# Minibinder replacements at a dioxygenase interface

The target is an extradiol ring-cleavage dioxygenase class III enzyme subunit B domain-containing protein.

Target sequence: MDTFFISHGSPTRSPSTTRCRRATSSSHGCPPPPRAILVVSGHWETAAPAVNVVHGTNDTIYDFYGFPDQMYKLTYPAPGAPDVAKRAKQLLEDAGFGPVAEDRRRGLDHGAWVPLMLMYPEANVPVCQLSVQTDRDATYHYDLGKALAPLREDGGVLIVGSGSATHNLRRILRSFAPTSHEPAPRWAAEFDAWLKESLLGGRHDDVKRYQEKAPYAEVAHPRPDHFYPLHVALGAAGEGCEAELVHHGWSNATLSYASYRFATKN

Starting minibinder sequence: MREFMYLFFELAAIMLRLDPDKKFDINVYYVLEMYADGKTAMEIYDFVDKIFKSFSRQVPLTDENYQKMLDIVNQMKEVAENE

This is the structural model for those sequences.
């Protein structure tokens, strides 16, 4: 089963999920839905790995401020995937990432339910999440993904990294360009192009070492929380995977909505 | 509109620094989408005012930080009314 990295925006606008839905269904003549989905979201950060082990319906987390009341009525009531969450925990602990915490109550943050509302609108596929460790590095998350590979190989689990290909809200605020048609600034365009070339060229070591190898790495990701989900998805696909850019766009010239499919050989 | 959006960006810089749970970045995206969709300054201000009130209830703020944000929100209102 392939893995994905999804760049997401606000709940009302997520064009990358439409293309990712097409990529999961159209390239192989309407393949069956996954048995479960494991989402790694940049919005769940913990000191050590954690999985949510929900036996019923996932709660919807509204991790934002002051939206209209109708926004707080949106739900994504996918069933939990407790068997997948516990298997993920065991795989990670066997690989030396333990102890892995179980959270029996945590629902889905918007990094999960925003893209999933468009990819799987019926909310009938079981979902669980795995946290990121921003105190670690990209190699740590790549290796964490490698440990999870059995879930996609023989478990029928779709592994989705959810974040953003570039993420610097403070840089947007300092250099505001009021038209959506202005070209991306050099730092965003060069990092985004480097990432695409590295992924499409299978240069996984360069992607793991992006802080040394990429132009403007510190500007593109002053915090890595929205980038490390890509490393998990890439590591879970394996070194022989083929990367495909399934969506690209810019928000406010600086936020890359680049989304990738990592097509697996096995 | 340019002056209005610069005031929003001043406000947002403070809120991003003070936001312990990193919940505000989705709000930034939505305001930028409202702007791109051609919403008026008054429409955007109405949402920003709700954001500020919700943030102030949930995030512990010093009197100095609260007053800085309130002053910017009030300036945004004045600009929106005179736009």
């Amino acid at each position: 089963m392939d893995t994905f990295f999804i760049s997401h925006g606000s709940p009302t606008r997520s064009p990358s999920t439409t293309r990712c839905r097409r990529a999961t269904s159209s390239s192989h003549g309407c393949p069956p839905p996954p048995r479960a989905i494991l989402v790694v979201s940049g919005h769940w950060e913990t000191a050590a790995p954690a999985v949510n082990v929900v036996h019923g319906t996932n709660d919807t987390i509204y991790d934002f401020y002051g939206f209209p009341d109708q926004m707080y009525k949106l739900t994504y009531p996918a069933p939990g995937a407790p068997d997948v969450a516990k298997r993920a925990k065991q795989l990670l602990e066997d690989a030396g990432f333990g102890p892995v915490a179980e959270d029996r109550r945590r629902g889905l943050d918007h990094g999960a339910w925003v893209p999933l509302m468009l990819m799987y609108p019926e909310a009938n596929v079981p979902v669980c999440q795995l946290s990121v460790q921003t105190d670690r590095d990209a190699t740590y998350h790549y290796d964490l993904g490698k440990a999870l590979a059995p879930l996609r190989e023989d478990g029928g689990v779709l592994i989705v990294g959810s974040g953003s290909a570039t993420h610097n809200l403070r840089r947007i605020l300092r250099s505001f360009a009021p038209t959506s048609h202005e070209p991306a600034p050099r730092w965003a365009a060069e990092f985004d192009a480097w990432l695409k070339e590295s992924l499409l060229g299978g240069r996984h070591d360069d992607v793991k070492r992006y802080q040394e190898k990429a132009p403007y790495a510190e500007v593109a990701h002053p915090r890595p929380d929205h980038f490390y989900p890509l490393h998990v998805a890439l590591g879970a696909a394996g070194e022989g995977c083929e990367a495909e850019l399934v969506h690209h766009g810019w928000s406010n010239a600086t936020l890359s909505y680049a989304s990738y499919r990592f097509a697996t050989k096995n | 509109m340019r002056e209005f959006m610069y005031l929003f960006f001043e406000l947002a810089a403070i809120m991003l620094r003070l936001d312990p749970d990193k919940k505000f970045d989705i709000n930034v995206y939505y305001v930028l989408e409202m702007y791109a969709d051609g919403k008026t300054a008054m429409e955007i201000y109405d949402f920003v005012d709700k954001i500020f009130k919700s943030f102030s209830r949930q995030v512990p703020l010093t009197d100095e930080n609260y007053q800085k944000m309130l002053d910017i929100v009030n300036q945004m209102k004045e600009v929106a009314e005179n736009e």

All structures and binding outcomes here are computed, and none has been checked by experiment.

## Binder helices 1 and 2 and their surroundings

Q: Does F9Y/K23R give the binder better predicted affinity than the starting design, which is the first reference?

A: No, predicted affinity is about equal. Binder Y9 keeps the phenylalanine's contacts with target L173 and F176 and adds a hydrogen bond to target R174. Binder R23 still lies against target D63 and Y65, but trades packing on F64 for a hydrogen bond to its backbone. The added bonds bring no net gain, and the reference stays.

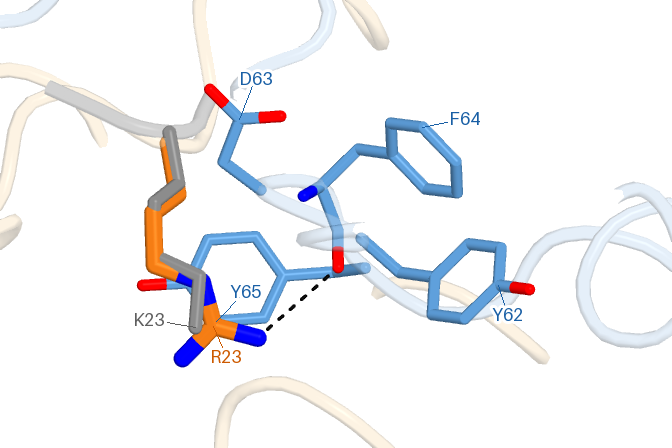
Binder K23R beside target Y62, D63, F64 and Y65, with the old side chain gray, the new one orange and target residues blue. Here and below, any dashes link polar atoms that lie close in one sampled model; the text counts only contacts that most of the models share.

Q: True or false: the F9A/I26A mutant is predicted to bind less tightly than the reference.

A: False; it is predicted to bind more tightly. Binder A9 keeps target L173 but loses F176, while binder A26 keeps target P11, F64 and F67 but loses H110. Elsewhere, binder F8 and V28 now reach target L173, and binder Y29 reaches target S10. Smaller side chains may let the helices settle closer, though neither replacement is tested alone. This mutant becomes the reference.

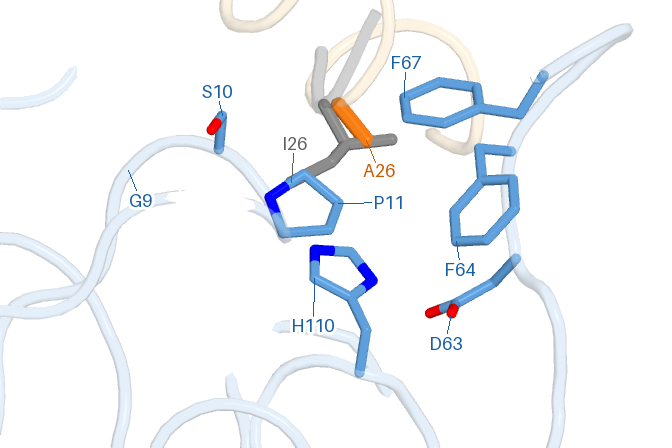
Binder I26A among target residues including P11, F64, F67 and H110.

Q: Would the binder be expected to bind better or worse after D25N/V59R?

A: Neither; predicted binding is similar. Binder N25 rests on target L169 as the aspartate did, while R59 mostly loses the valine's contact with target Y65. Binder R2 and Y6 gain contacts around target F176, possibly offsetting that loss. Neither replacement is kept.

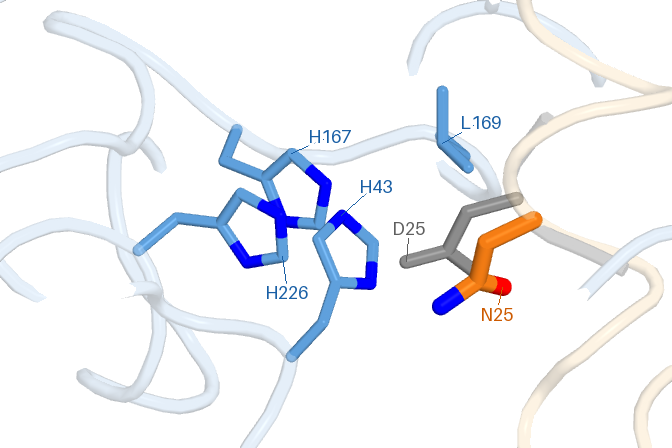
Binder D25N with target H43, H167, L169 and H226.

Q: Would A26G/Y30L likely compromise the binder's hold on the target?

A: Yes, the modelled hold weakens. Binder G26 only grazes the target where alanine sat against P11, F64 and F67. Binder L30 keeps target F67 but loses the tyrosine's contact with target T12. Lost packing could account for this, as could glycine's tendency to destabilize helices. The reference is unchanged.

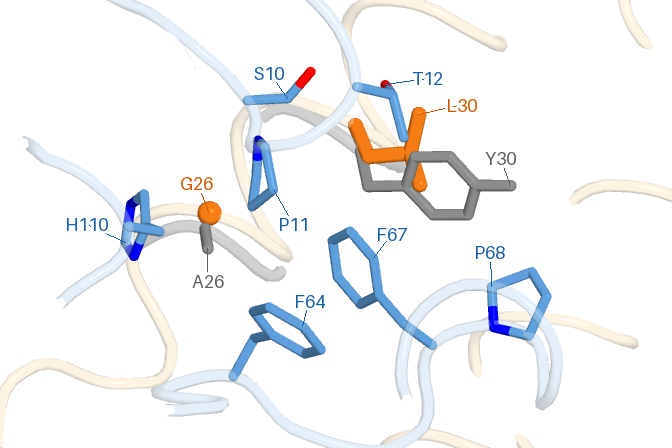
Binder A26G/Y30L near target P11, T12, F64 and F67.

Q: Does M5F/N27F give better predicted affinity than the reference has?

A: No, predicted affinity is far poorer. In the reference, binder M5 touches target F176, and binder N27 lies against target Y65 and F67 while hydrogen bonding to the Y65 backbone. The mutant cannot be placed reliably, so its contacts are unknown. A phenylalanine side chain cannot form that bond, which is one plausible cause, but M5F may also contribute. Both are dropped.

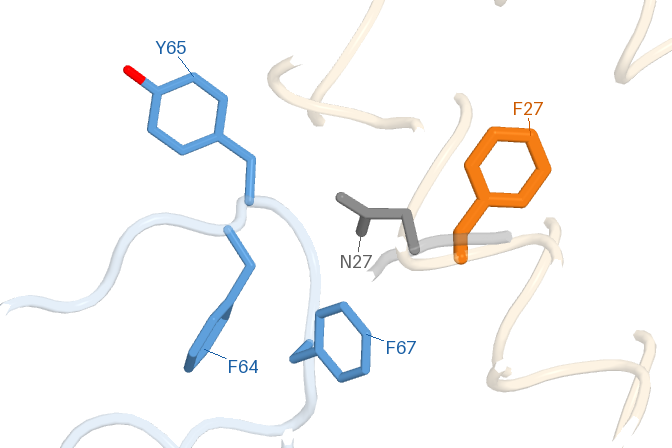
Binder N27F with target F64, Y65 and F67.

## Around target S10 and the Y65 loop

Q: True or false: the Y29R/F47I mutant binds less tightly than the reference in the predictions.

A: False; computed binding is roughly equal. Binder Y29 touches target S10, L169 and L255 and hydrogen bonds to H167. Arginine keeps S10 and L255, adds target G9, and bonds to the backbone of target H8 instead. Binder I47 loses the phenylalanine's contact with target F67. The pair appears tolerated but is not carried forward.

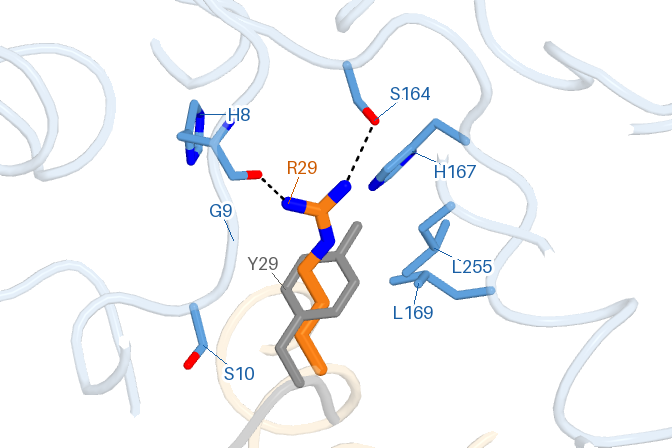
Binder Y29R near target H8, G9, S10, H167 and L255.

Q: Would predicted binding be better or worse after K22G/Y29L?

A: Neither; it is expected to be similar. Glycine removes binder K22's salt bridges to target E45 and D225 and its hydrogen bond to the target G42 backbone, but also takes a positive charge away from target R223. Binder L29 retains the tyrosine's packing and adds target G9, without the bond to target H167. Gains and losses may cancel, and the reference stands.

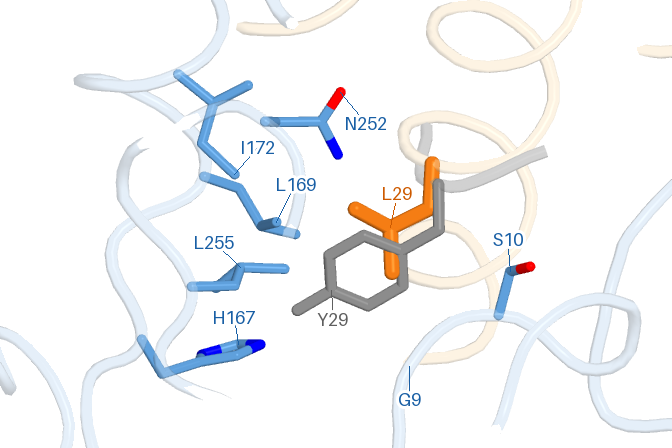
Binder Y29L near target G9, S10, H167, L169 and L255.

Q: Would A26K/N27M likely compromise the hold on the target?

A: Yes, the predicted hold is far weaker, and no dependable bound arrangement emerges. Lysine puts a long, charged side chain where binder A26 meets the largely nonpolar target P11, F64 and F67. Methionine lacks the amide with which binder N27 bonds to the target Y65 backbone. Either could be responsible, and neither is kept.

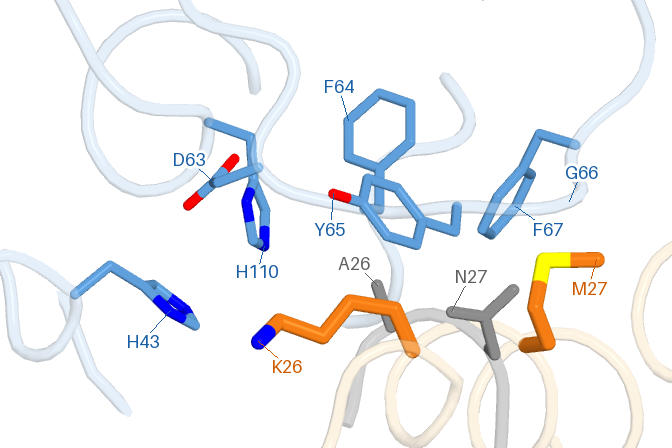
Binder A26K/N27M beside target D63, F64, Y65, F67 and H110.

Q: Does E33K/F55R improve on the reference's predicted affinity?

A: No, predicted affinity is poorer. Binder E33 hydrogen bonds to target S10 and forms a salt bridge with target R13, whereas lysine loses both and only brushes target S251 and N252. Binder R55 still contacts target Y65, as the phenylalanine did. Reversing the charge beside R13 is a likely cost, although the two effects cannot be separated. The reference stays.

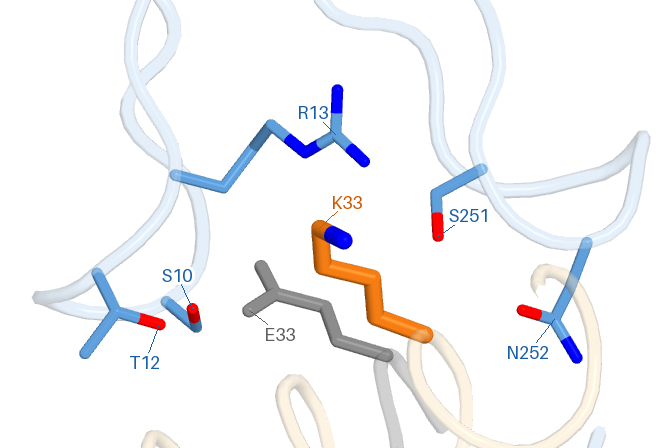
Binder E33K with target S10, T12, R13, S251 and N252.

## Between target L169 and Y65

Q: True or false: the D25E/I51S mutant is expected to bind less tightly than the reference.

A: False; it is predicted to bind far more tightly. Binder E25 rests on target L169 as the aspartate did, and now sits near the like charge of target D225. Binder I51 scarcely reaches target Y65, and serine only skims Y65 and G66. These contacts do not explain the gain. Both replacements enter the new reference.

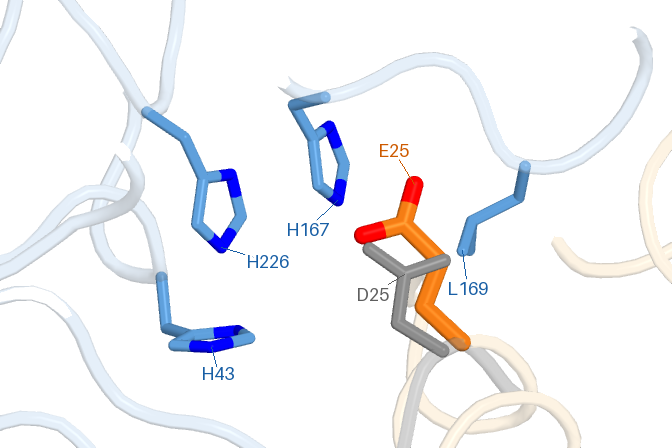
Binder D25E with target H43, H167, L169 and H226.

Q: Would the binder be expected to bind better or worse after N27E/V59I?

A: Far worse, by prediction, with no trustworthy placement on the target. In the reference, binder N27 and V59 both touch target Y65, and N27 also bonds to its backbone. Valine to isoleucine is a modest change, whereas glutamate adds length and charge and lacks asparagine's hydrogen bond donor. N27E is therefore the likelier cause, though unproven. Neither is retained.

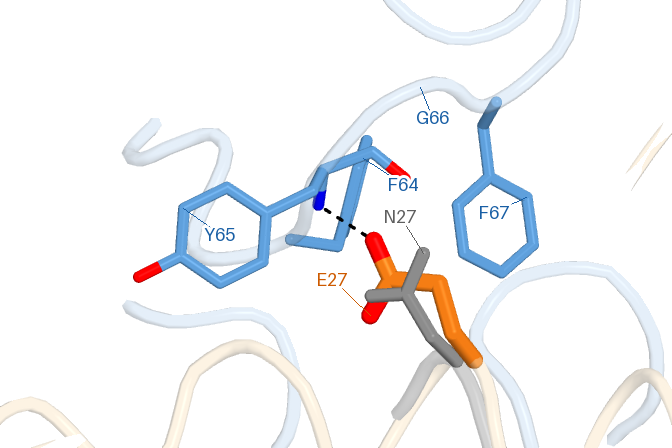
Binder N27E with target F64, Y65, G66 and F67.

Q: Would D19V/E25I likely compromise the binder's hold?

A: Yes, the computed hold is much weaker. Binder D19 packs against target Y65 and hydrogen bonds to it, while valine hardly reaches it. Binder I25 keeps the glutamate's contact with target L169. The lost bond may matter, and position 25 may prefer a polar side chain, but this pair cannot distinguish the two. The reference remains.

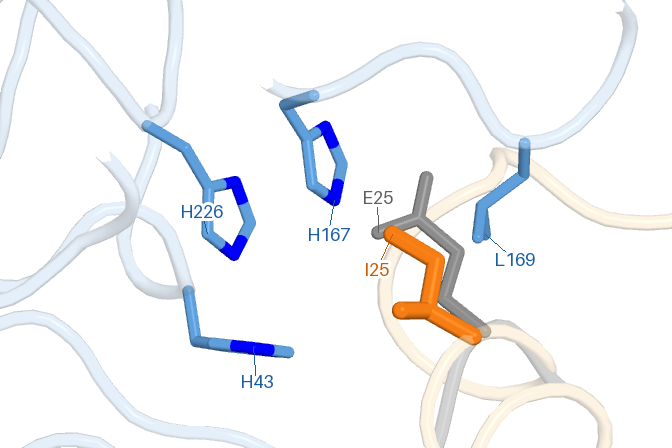
Binder E25I with target H43, H167, L169 and H226.

## Around target H167, S10 and R13

Q: Does Y29E/K50S give better predicted affinity than the reference has?

A: Yes, predicted affinity is better. Binder E29 preserves the tyrosine's hydrogen bond to target H167 and its contacts with target S10 and L169, while giving up G9 and L255. Binder S50 hydrogen bonds to the backbone of target G66, which the lysine only grazed. That new bond, a better-suited partner for H167, or both may help. This mutant becomes the reference.

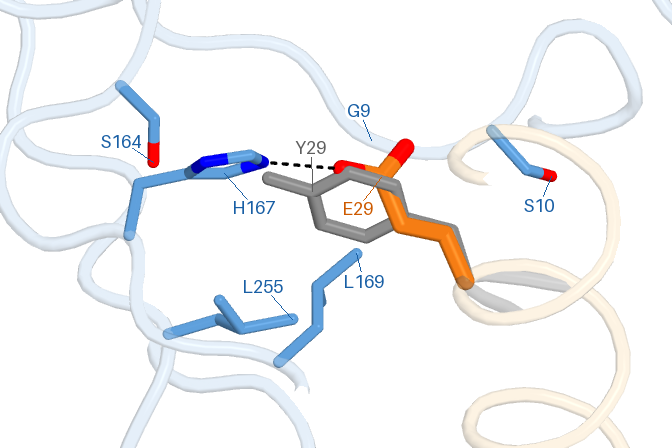
Binder Y29E near target G9, S10, H167, L169 and L255.

Q: True or false: the E25Q/E33Y mutant is predicted to bind less tightly than the reference.

A: True, its modelled binding is weaker. Binder Q25 still touches target L169. Binder Y33 packs against target R13 and hydrogen bonds to it, but loses the glutamate's salt bridge there and its bonds to target S10 and Y257. The salt bridge from binder D37 to R13 also disappears. Disrupting this network probably costs affinity in the model, though E25Q may share the blame. Neither replacement is kept.

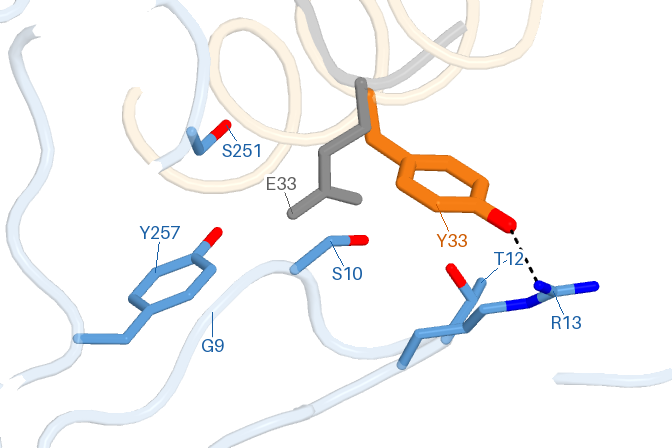
Binder E33Y near target S10, T12, R13 and Y257.

## The whole interface

The best design overall is the Y29E/K50S mutant, which also carries F9A/I26A and D25E/I51S. It is predicted to bind far better than the starting design, and its interface is modelled with confidence.

Final sequence: MREFMYLFAELAAIMLRLDPDKKFEANVEYVLEMYADGKTAMEIYDFVDSSFKSFSRQVPLTDENYQKMLDIVNQMKEVAENE

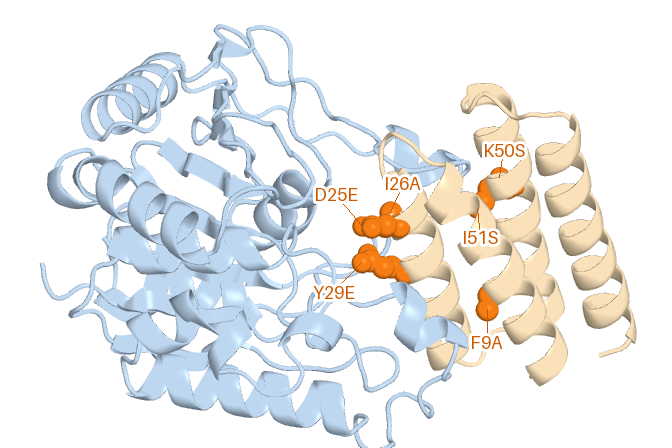
The final complex, with the target pale blue, the binder pale orange and side chains that differ from the start as orange spheres.

The predictions favor an interface carried by binder helix 2. They favor asparagine at position 27, bonded to the target Y65 backbone, and glutamate at 33, engaging target S10, R13 and Y257, with binder D37 also pairing with R13. Alanine appears to suit position 26, against target P11. Glutamates at 25 and 29, near target L169 and H167, belong to the preferred combination, although position 29 seems to accept varied side chains.

On the flanks, the favored binder surrounds target Y65 with a hydrogen-bonding D19 and packing residues such as F24, F55 and V59, and places small serines at 50 and 51 near target G66. Nonpolar binder M5, F8, A9, V28 and L32 cover the target patch around L173 and F176.

Because the replacements come in pairs, each single-position preference is an inference. With that limit, the predictions argue against phenylalanine, methionine or glutamate at binder position 27, glycine or lysine at 26, lysine or tyrosine at 33, and exchanging both acids at 19 and 25 for branched nonpolar residues.